The target is the S4 domain-containing protein YaaA, from the Terrabacteria group.

Target sequence: MKKIFISTEYITLNQFLKMAGLINNGGQAKFWLLENEVIVDKKKEDRRGRKLYDQMIVKIGNQLYQIVKTDESR

Starting nanobody, numbered sequentially: EVQLVESGGGVVQPGRSLRLSCAASGFTISSYPMHWVRQAPGKGLEWIGNIKPGGTIYYNPSLKSLVTISRDDSTNTLYLQMNSLRAEDTAIYYCAKSLLPDPPIIFSENNLYWGKGTLVTVSS

The two are predicted to dock like this:
């Protein structure tokens, strides 16, 4: 399982796909989601604006991702 | 040309401390988020933490108590201090440069320029 570290309360599925290297820009997300299955919390997800919060699990093919929120250190 | 050269690796006994260095060239280290990432034998990548252009530091919550990241802008060098090392800390340690100055995700392995790595072996 790969961990994706964020500093914000959430990221969108669009942002996730771009940072995971699956799309080059947010405009590609709609077509990509029509052709590729994404599972969020054990349910198929096709909304590029889906909010992904801390501890949520995203599955794409056989790869699992966990969203991990981390806080700044001073 | 961007180059990242890690150094300071080697064989170290359990319980000891070790400081790794990453000499950067071809860019100004304070202009991009800089990361430390490690890979234990037969394991996936594990993000250790980063330091952002403004000096804000983020750590992997599971490693926060064991490591300290710092940056020396005058020498264009990134550092990783590791304390109380254990056998499970045996890994190749990579320095990495973000391709973006302010990415929306703190860490993803796909938008980084990677150094060559330095091997740390923790063994009695």
């Amino acid at each position: 399982m790969k961990k994706i570290f964020i500093s914000t309360e959430y990221i969108t599925l669009n942002q996730f796909l771009k940072m995971a290297g699956l799309i080059n820009n947010g405009g590609q997300a709609k077509f990509w989601l029509l052709e590729n299955e994404v599972i969020v919390d054990k349910k198929k997800e096709d909304r590029r604006g889906r909010k992904l919060y801390d501890q949520m699990i995203v599955k794409i093919g056989n790869q699992l991702y966990q969203i991990v929120k981390t806080d700044e250190s001073r | 040309e961007v180059q990242l050269v890690e150094s300071g690796g080697g064989v170290v006994q359990p319980g000891r401390s070790l400081r790794l260095s990453c000499a950067a060239s071809g860019f100004t280290i304070s202009s991009y988020p800089m990361h430390w990432v490690r890979q234990a034998p037969g394991k996936g990548l594990e993000w250790i933490g980063n330091i952002k252009p403004g000096g804000t530091i983020y750590y992997n919550p599971s490693l926060k108590s064991l490591v300290t990241i710092s940056r020396d802008d005058s020498t264009n060098t990134l550092y990783l201090q590791m304390n109380s090392l254990r056998a499970e800390d045996t890994a190749i340690y990579y320095c990495a440069k973000s391709l973006l100055p302010d990415p929306p995700i703190i860490f993803s392995e796909n938008n980084l320029y990677w150094g060559k790595g330095t091997l740390v072996t923790v063994s009695s």

All structures and binding effects described here are computed, and none are measured.

Y59A removes the ring of the binder's CDR2 Tyr59, which rests against target Ser73 and hydrogen-bonds through its backbone to target Thr70. Is this mutant worth making for tighter binding?

Result: Probably not; predicted binding looks unchanged. Ala59 loses the Ser73 contact but keeps the backbone bond, suggesting that the ring adds little. The starting design remains the reference, on which mutants are built and against which they are judged.

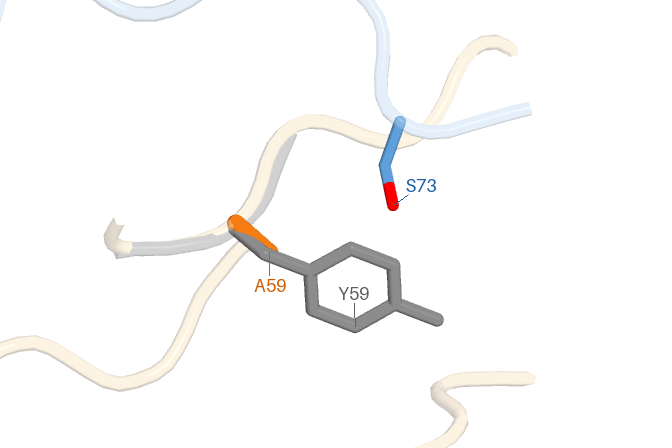
Y59A beside target Ser73, with the old side chain gray, the new one orange and the target blue. Only one of the repeated predictions is pictured each time, with dashes for its possible hydrogen bonds; the text counts only contacts that most of the models share.

Y59F+I105L+E109V alters Tyr59 and two CDR3 residues: Ile105, nestled among target Ile4, Ile6, Ile11 and Met19, and Glu109, salt-bridged to target Lys2. Which way does affinity move?

Result: Downward, by prediction, and the complex cannot be modelled reliably. Valine cannot form the salt bridge, and leucine may fit the hydrophobic patch differently, but their effects cannot be separated.

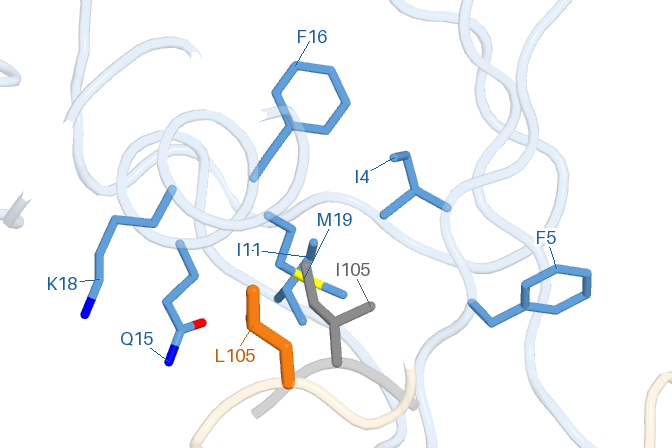
I105L with target residues including Ile4, Ile11 and Met19.

I57T+L100N+F107V changes Ile57, whose backbone pairs with target Ser73; Leu100, which has no steady contact; and Phe107, which meets target Phe5 through packing and backbone pairing. Does it damage the interface?

Result: Yes, predicted binding suffers, and no clear binding mode emerges. Losing the aromatic ring beside Phe5 is one possible cause.

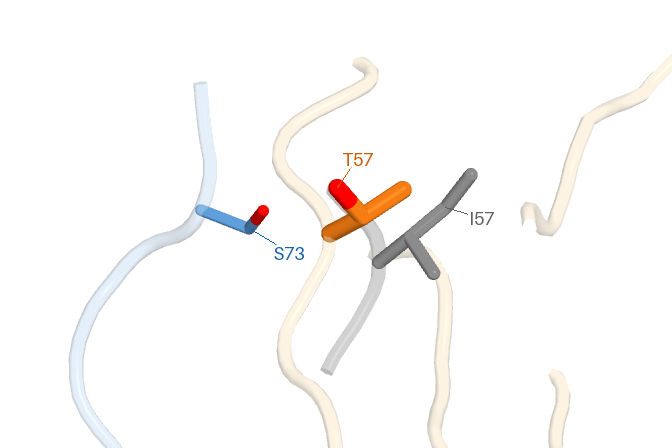
I57T beside target Ser73.

I106W enlarges CDR3 Ile106, which pairs backbones with target Phe5 and lies along target Phe5, Ile6 and Ser7. Is it worth synthesizing?

Result: No, it is predicted to bind worse. Its placement is uncertain; perhaps the indole is too bulky to let the backbones pair.

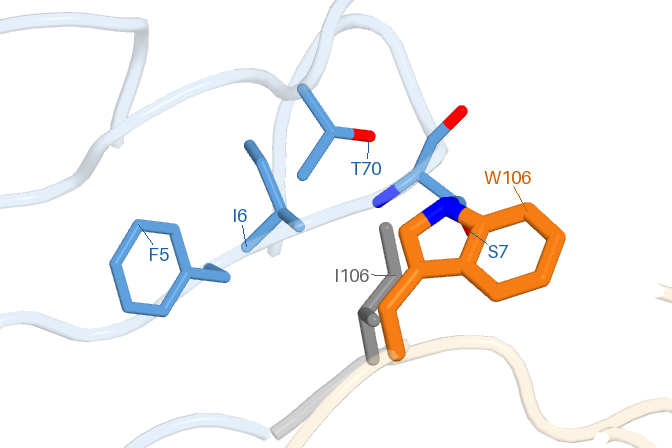
I106W with target Phe5, Ile6, Ser7 and Thr70.

Y59D puts a short acidic side chain in place of the tyrosine beside target Thr70 and Ser73. Where does affinity go?

Result: Nowhere; the prediction stays about level. Asp59 keeps the backbone bond to Thr70, and both it and the backbone of binder Ile57 gain hydrogen bonds to Ser73. These may merely replace bonds to water. The reference stands.

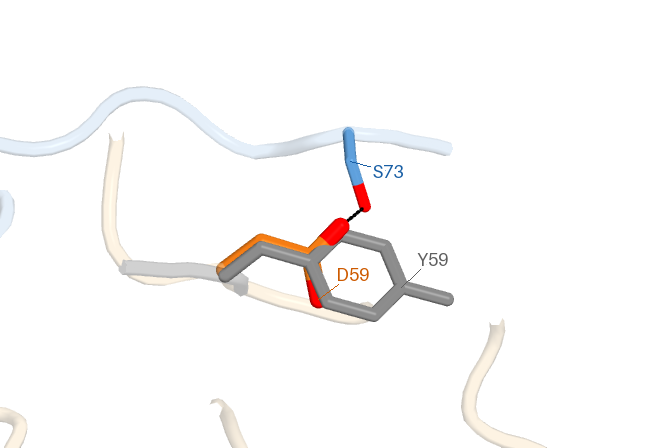
Y59D beside target Ser73.

I106F sets a phenyl ring where isoleucine lines target Phe5, Ile6 and Ser7. Does this harm the interface?

Result: Yes, binding is expected to suffer, and the model finds no dependable arrangement. Phenylalanine and tryptophan are both hydrophobic, so shape seems to matter here, favoring the compact, branched isoleucine.

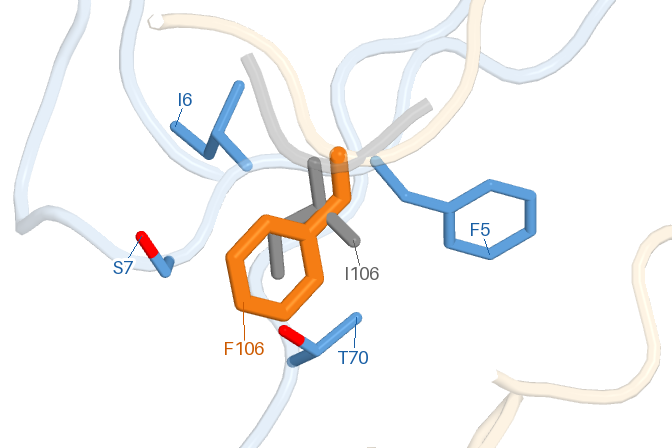
I106F with target Phe5, Ile6, Ser7 and Thr70.

E109L swaps the glutamate that pairs with target Lys2 for a hydrocarbon of similar size. Is this one worth making?

Result: No, computed binding is worse, and the binder's position becomes unclear. Leucine cannot answer lysine's positive charge, and this lone mutation suggests that the salt bridge matters.

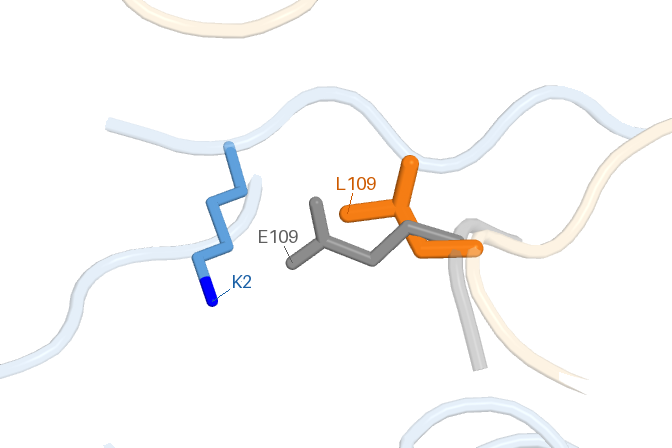
E109L beside target Lys2.

I57N+Y58K+I105N replaces Ile57, backbone partner of target Ser73; Tyr58, which lies against target Ser7, Thr70, Asp71 and Glu72; and Ile105 on the hydrophobic patch. In which direction does affinity move?

Result: Downward in the prediction, with no trustworthy complex to inspect. A polar amide on the patch and the loss of Tyr58's broad ring could each contribute.

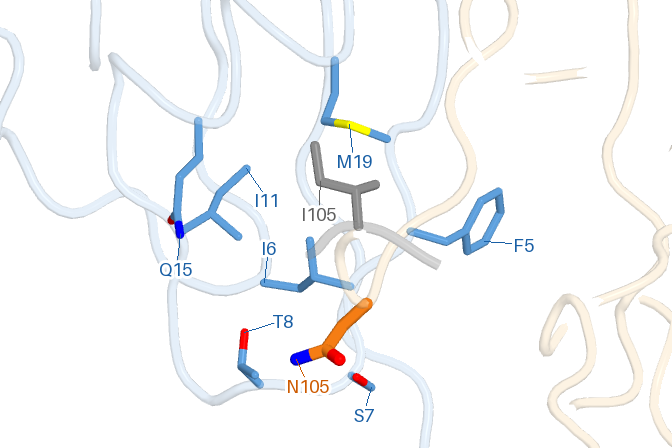
I105N laid onto the reference pose, with target residues including Ile6, Ile11 and Met19.

Y59M trades the ring next to target Ser73 for a flexible, nonpolar chain. Is the interface damaged?

Result: No, predicted binding holds. Met59 keeps the backbone bond to target Thr70 and gives up Ser73, against which binder Ile57 now packs. Position 59 again seems to work mainly through its backbone, and the reference is unchanged.

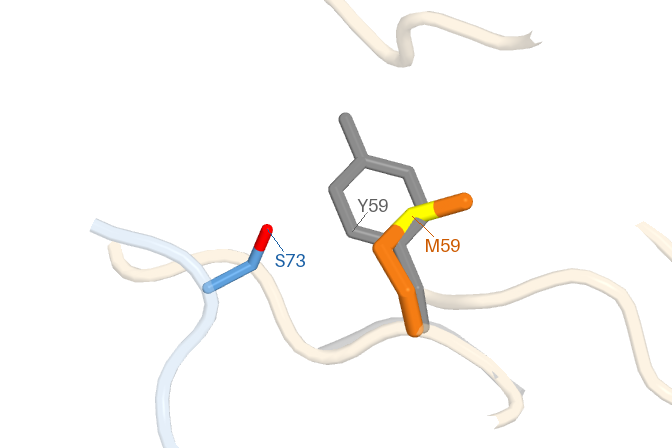
Y59M beside target Ser73.

I105V trims one carbon from the isoleucine touching target Ile4, Ile6, Ile11 and Met19. Is it worth synthesizing for tighter binding?

Result: Yes, likely so; predicted binding improves, and this mutant becomes the reference. Val105 touches the same residues, so the contacts do not explain the gain. A smaller side chain that keeps its beta branch may simply fit more easily.

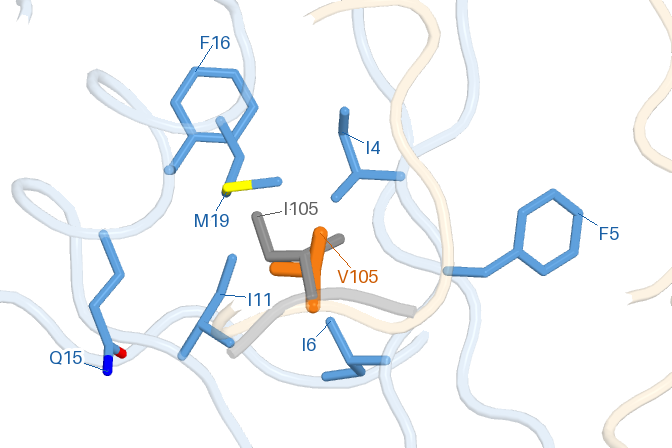
I105V with target residues including Ile4, Ile6, Ile11 and Met19.

F107Y adds a hydroxyl to Phe107, which packs against target Phe5 and pairs with its backbone. Which way does affinity go?

Result: Upward, as computed, and F107Y joins I105V in the reference. Tyr107 keeps both interactions and gains no evident partner. Its hydroxyl might suit a partly exposed ring edge, though that is conjecture.

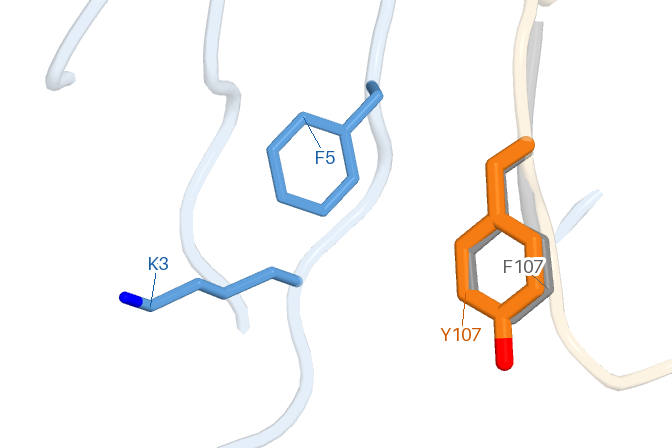
F107Y with target Lys3 and Phe5.

L100N+P104A+N111G changes CDR3 at Leu100, which lacks a lasting contact, and at Pro104 and Asn111, which both lean on target Met19. Does it hurt the interface?

Result: No, it is predicted to benefit binding, and all three mutations enter the reference. Ala104 pairs backbones with target Ser7 and touches target Thr8, while Asn100 grazes Met19 and Gly111 lets go. Binder Asp102 now hydrogen-bonds to target Gln15 and touches Met19, and the backbone of binder Pro103 bonds to Ser7. In exchange, Val105 leaves target Ile4 and Ile6, and Ile106 leaves target Thr70. Replacing proline frees a backbone NH and may let the loop resettle, but no single mutation can take the credit.

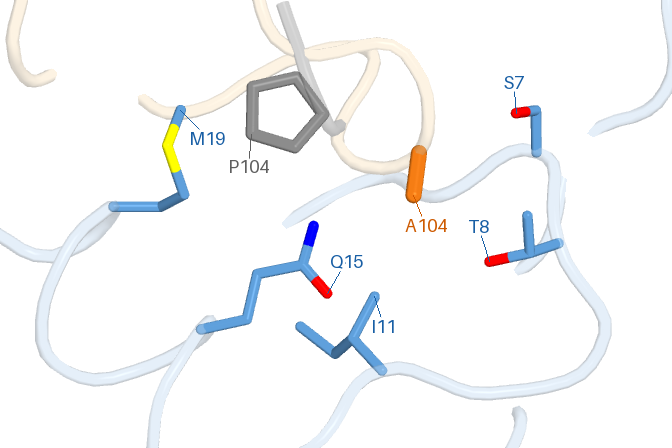
P104A with target Ser7, Thr8, Ile11, Gln15 and Met19.

G55R+Y59R+V105A puts arginines at CDR2 Gly55, which has no steady contact, and at Tyr59, beside target Thr70 and Ser73. It also shortens Val105, now resting on target Ile11, Gln15 and Met19. Is it worth making?

Result: No, predicted binding is far worse. Arg55 finds no partner, while Arg59 forms a salt bridge and backbone bond with target Asp71. Ala105 keeps only Met19, and binder Asp102 loses Gln15 and Met19. The CDR3 losses may outweigh the new charge pair.

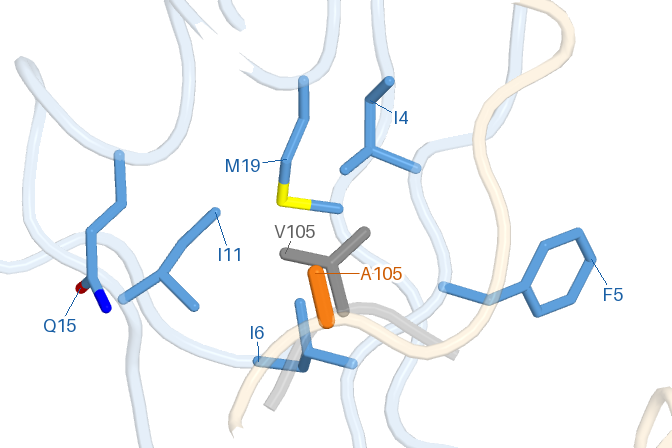
V105A with target residues including Ile11, Gln15 and Met19.

I29F+A104L+V105P changes CDR1 Ile29, which has no regular contact; Ala104, against target Ser7 and Thr8; and Val105 on the patch. Where does affinity move?

Result: Sharply downward in the model, and the binder shifts. Phe29 stays unengaged, Leu104 only brushes target Gln15 and Lys18, and Pro105 retains just target Met19. The backbone of binder Tyr59 switches from target Thr70 to Asp71, and binder Pro61 leaves target Phe5. A distorted CDR3 may be displacing the rest of the interface.

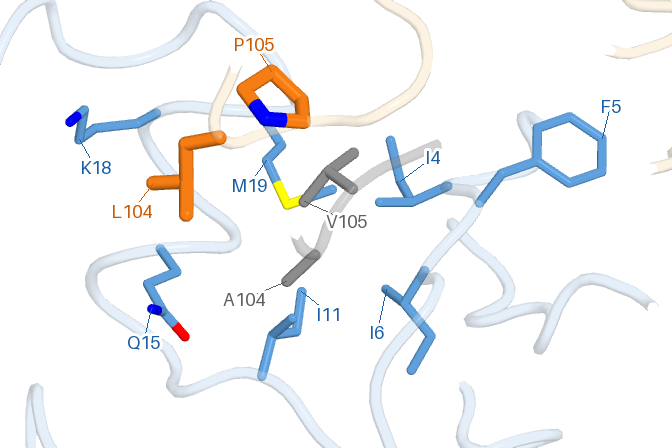
V105P and A104L with target residues including Ile11, Gln15, Lys18 and Met19.

P33G replaces a CDR1 proline that makes no steady contact with the target. Does it damage the interface?

Result: Yes, modelled binding suffers. Gly33 makes no steady contact either, yet binder Asp102 and Val105 both lose target Gln15. The rigid proline may support CDR3 indirectly.

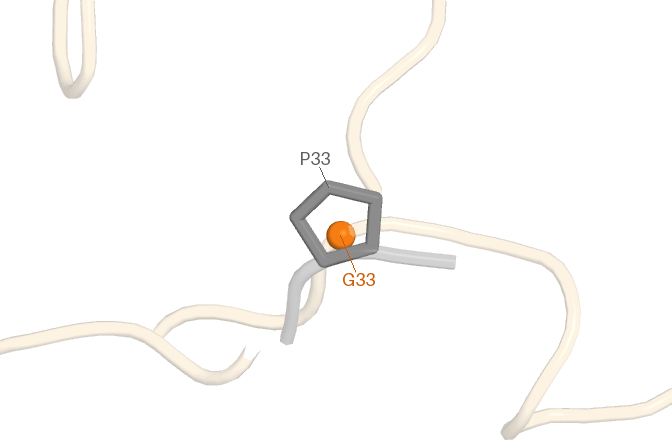
P33G, with no target residue close enough to be drawn.

A104T+V105L+Y107Q changes the alanine paired with target Ser7, the valine on the patch and the tyrosine against target Phe5. Is this mutant worth synthesizing?

Result: No, it is predicted to bind far worse, with no convincing bound arrangement. Crowding at positions 104 and 105 and the lost ring at 107 are all plausible causes.

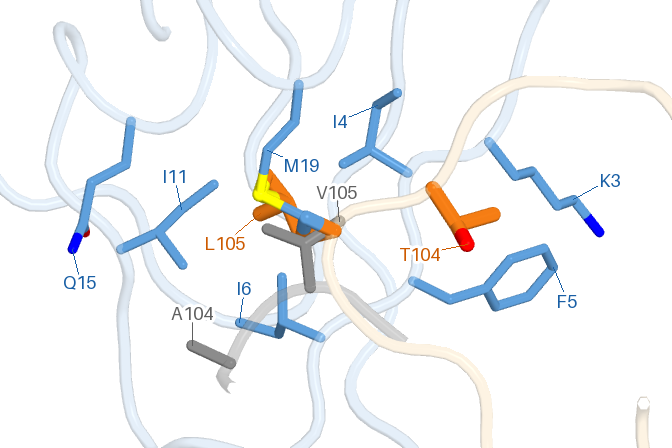
V105L and A104T with target residues including Phe5, Ile11, Gln15 and Met19.

The best design overall is L100N+P104A+I105V+F107Y+N111G. It is predicted to bind far better than the start, with moderate confidence in its modelled interface.

Final sequence: EVQLVESGGGVVQPGRSLRLSCAASGFTISSYPMHWVRQAPGKGLEWIGNIKPGGTIYYNPSLKSLVTISRDDSTNTLYLQMNSLRAEDTAIYYCAKSLNPDPAVIYSENGLYWGKGTLVTVSS

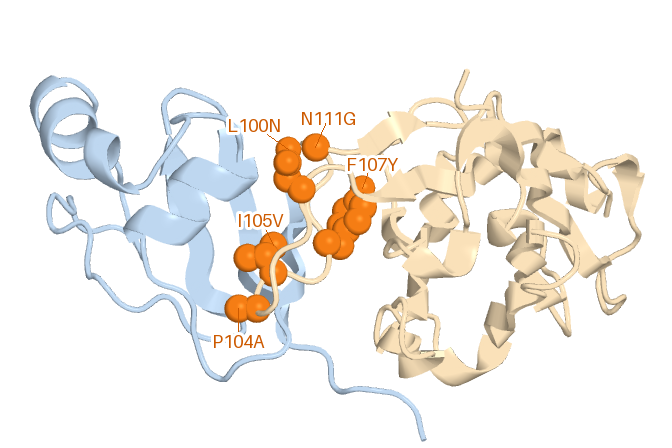
The whole final complex, with the target pale blue, the binder pale orange and the side chains that differ from the start as orange spheres.

So what does this target want from a binder? The predictions favor a CDR3 that pairs backbones with it, binder positions 106 and 107 at target Phe5 and position 104 at target Ser7. Among the side chains tried, they prefer valine at 105 for the patch around target Ile11 and Met19, isoleucine at 106, tyrosine at 107, and glutamate at 109 opposite target Lys2. Binder Ala104, Asn100 and Gly111 are favored as a set, with Asp102 reaching target Gln15.

Beyond CDR3, binder Tyr58 and framework Trp47 and Pro61 pack around target Thr70 in the model, though none is tested alone. Position 59 accepts alanine, aspartate or methionine without evident gain. The predictions argue against aromatic bulk at 106, a nonpolar residue at 109 and glycine at 33. Less certainly, because the mutations come in combinations, they also disfavor losing the ring at 107 or placing leucine, asparagine, alanine or proline at 105.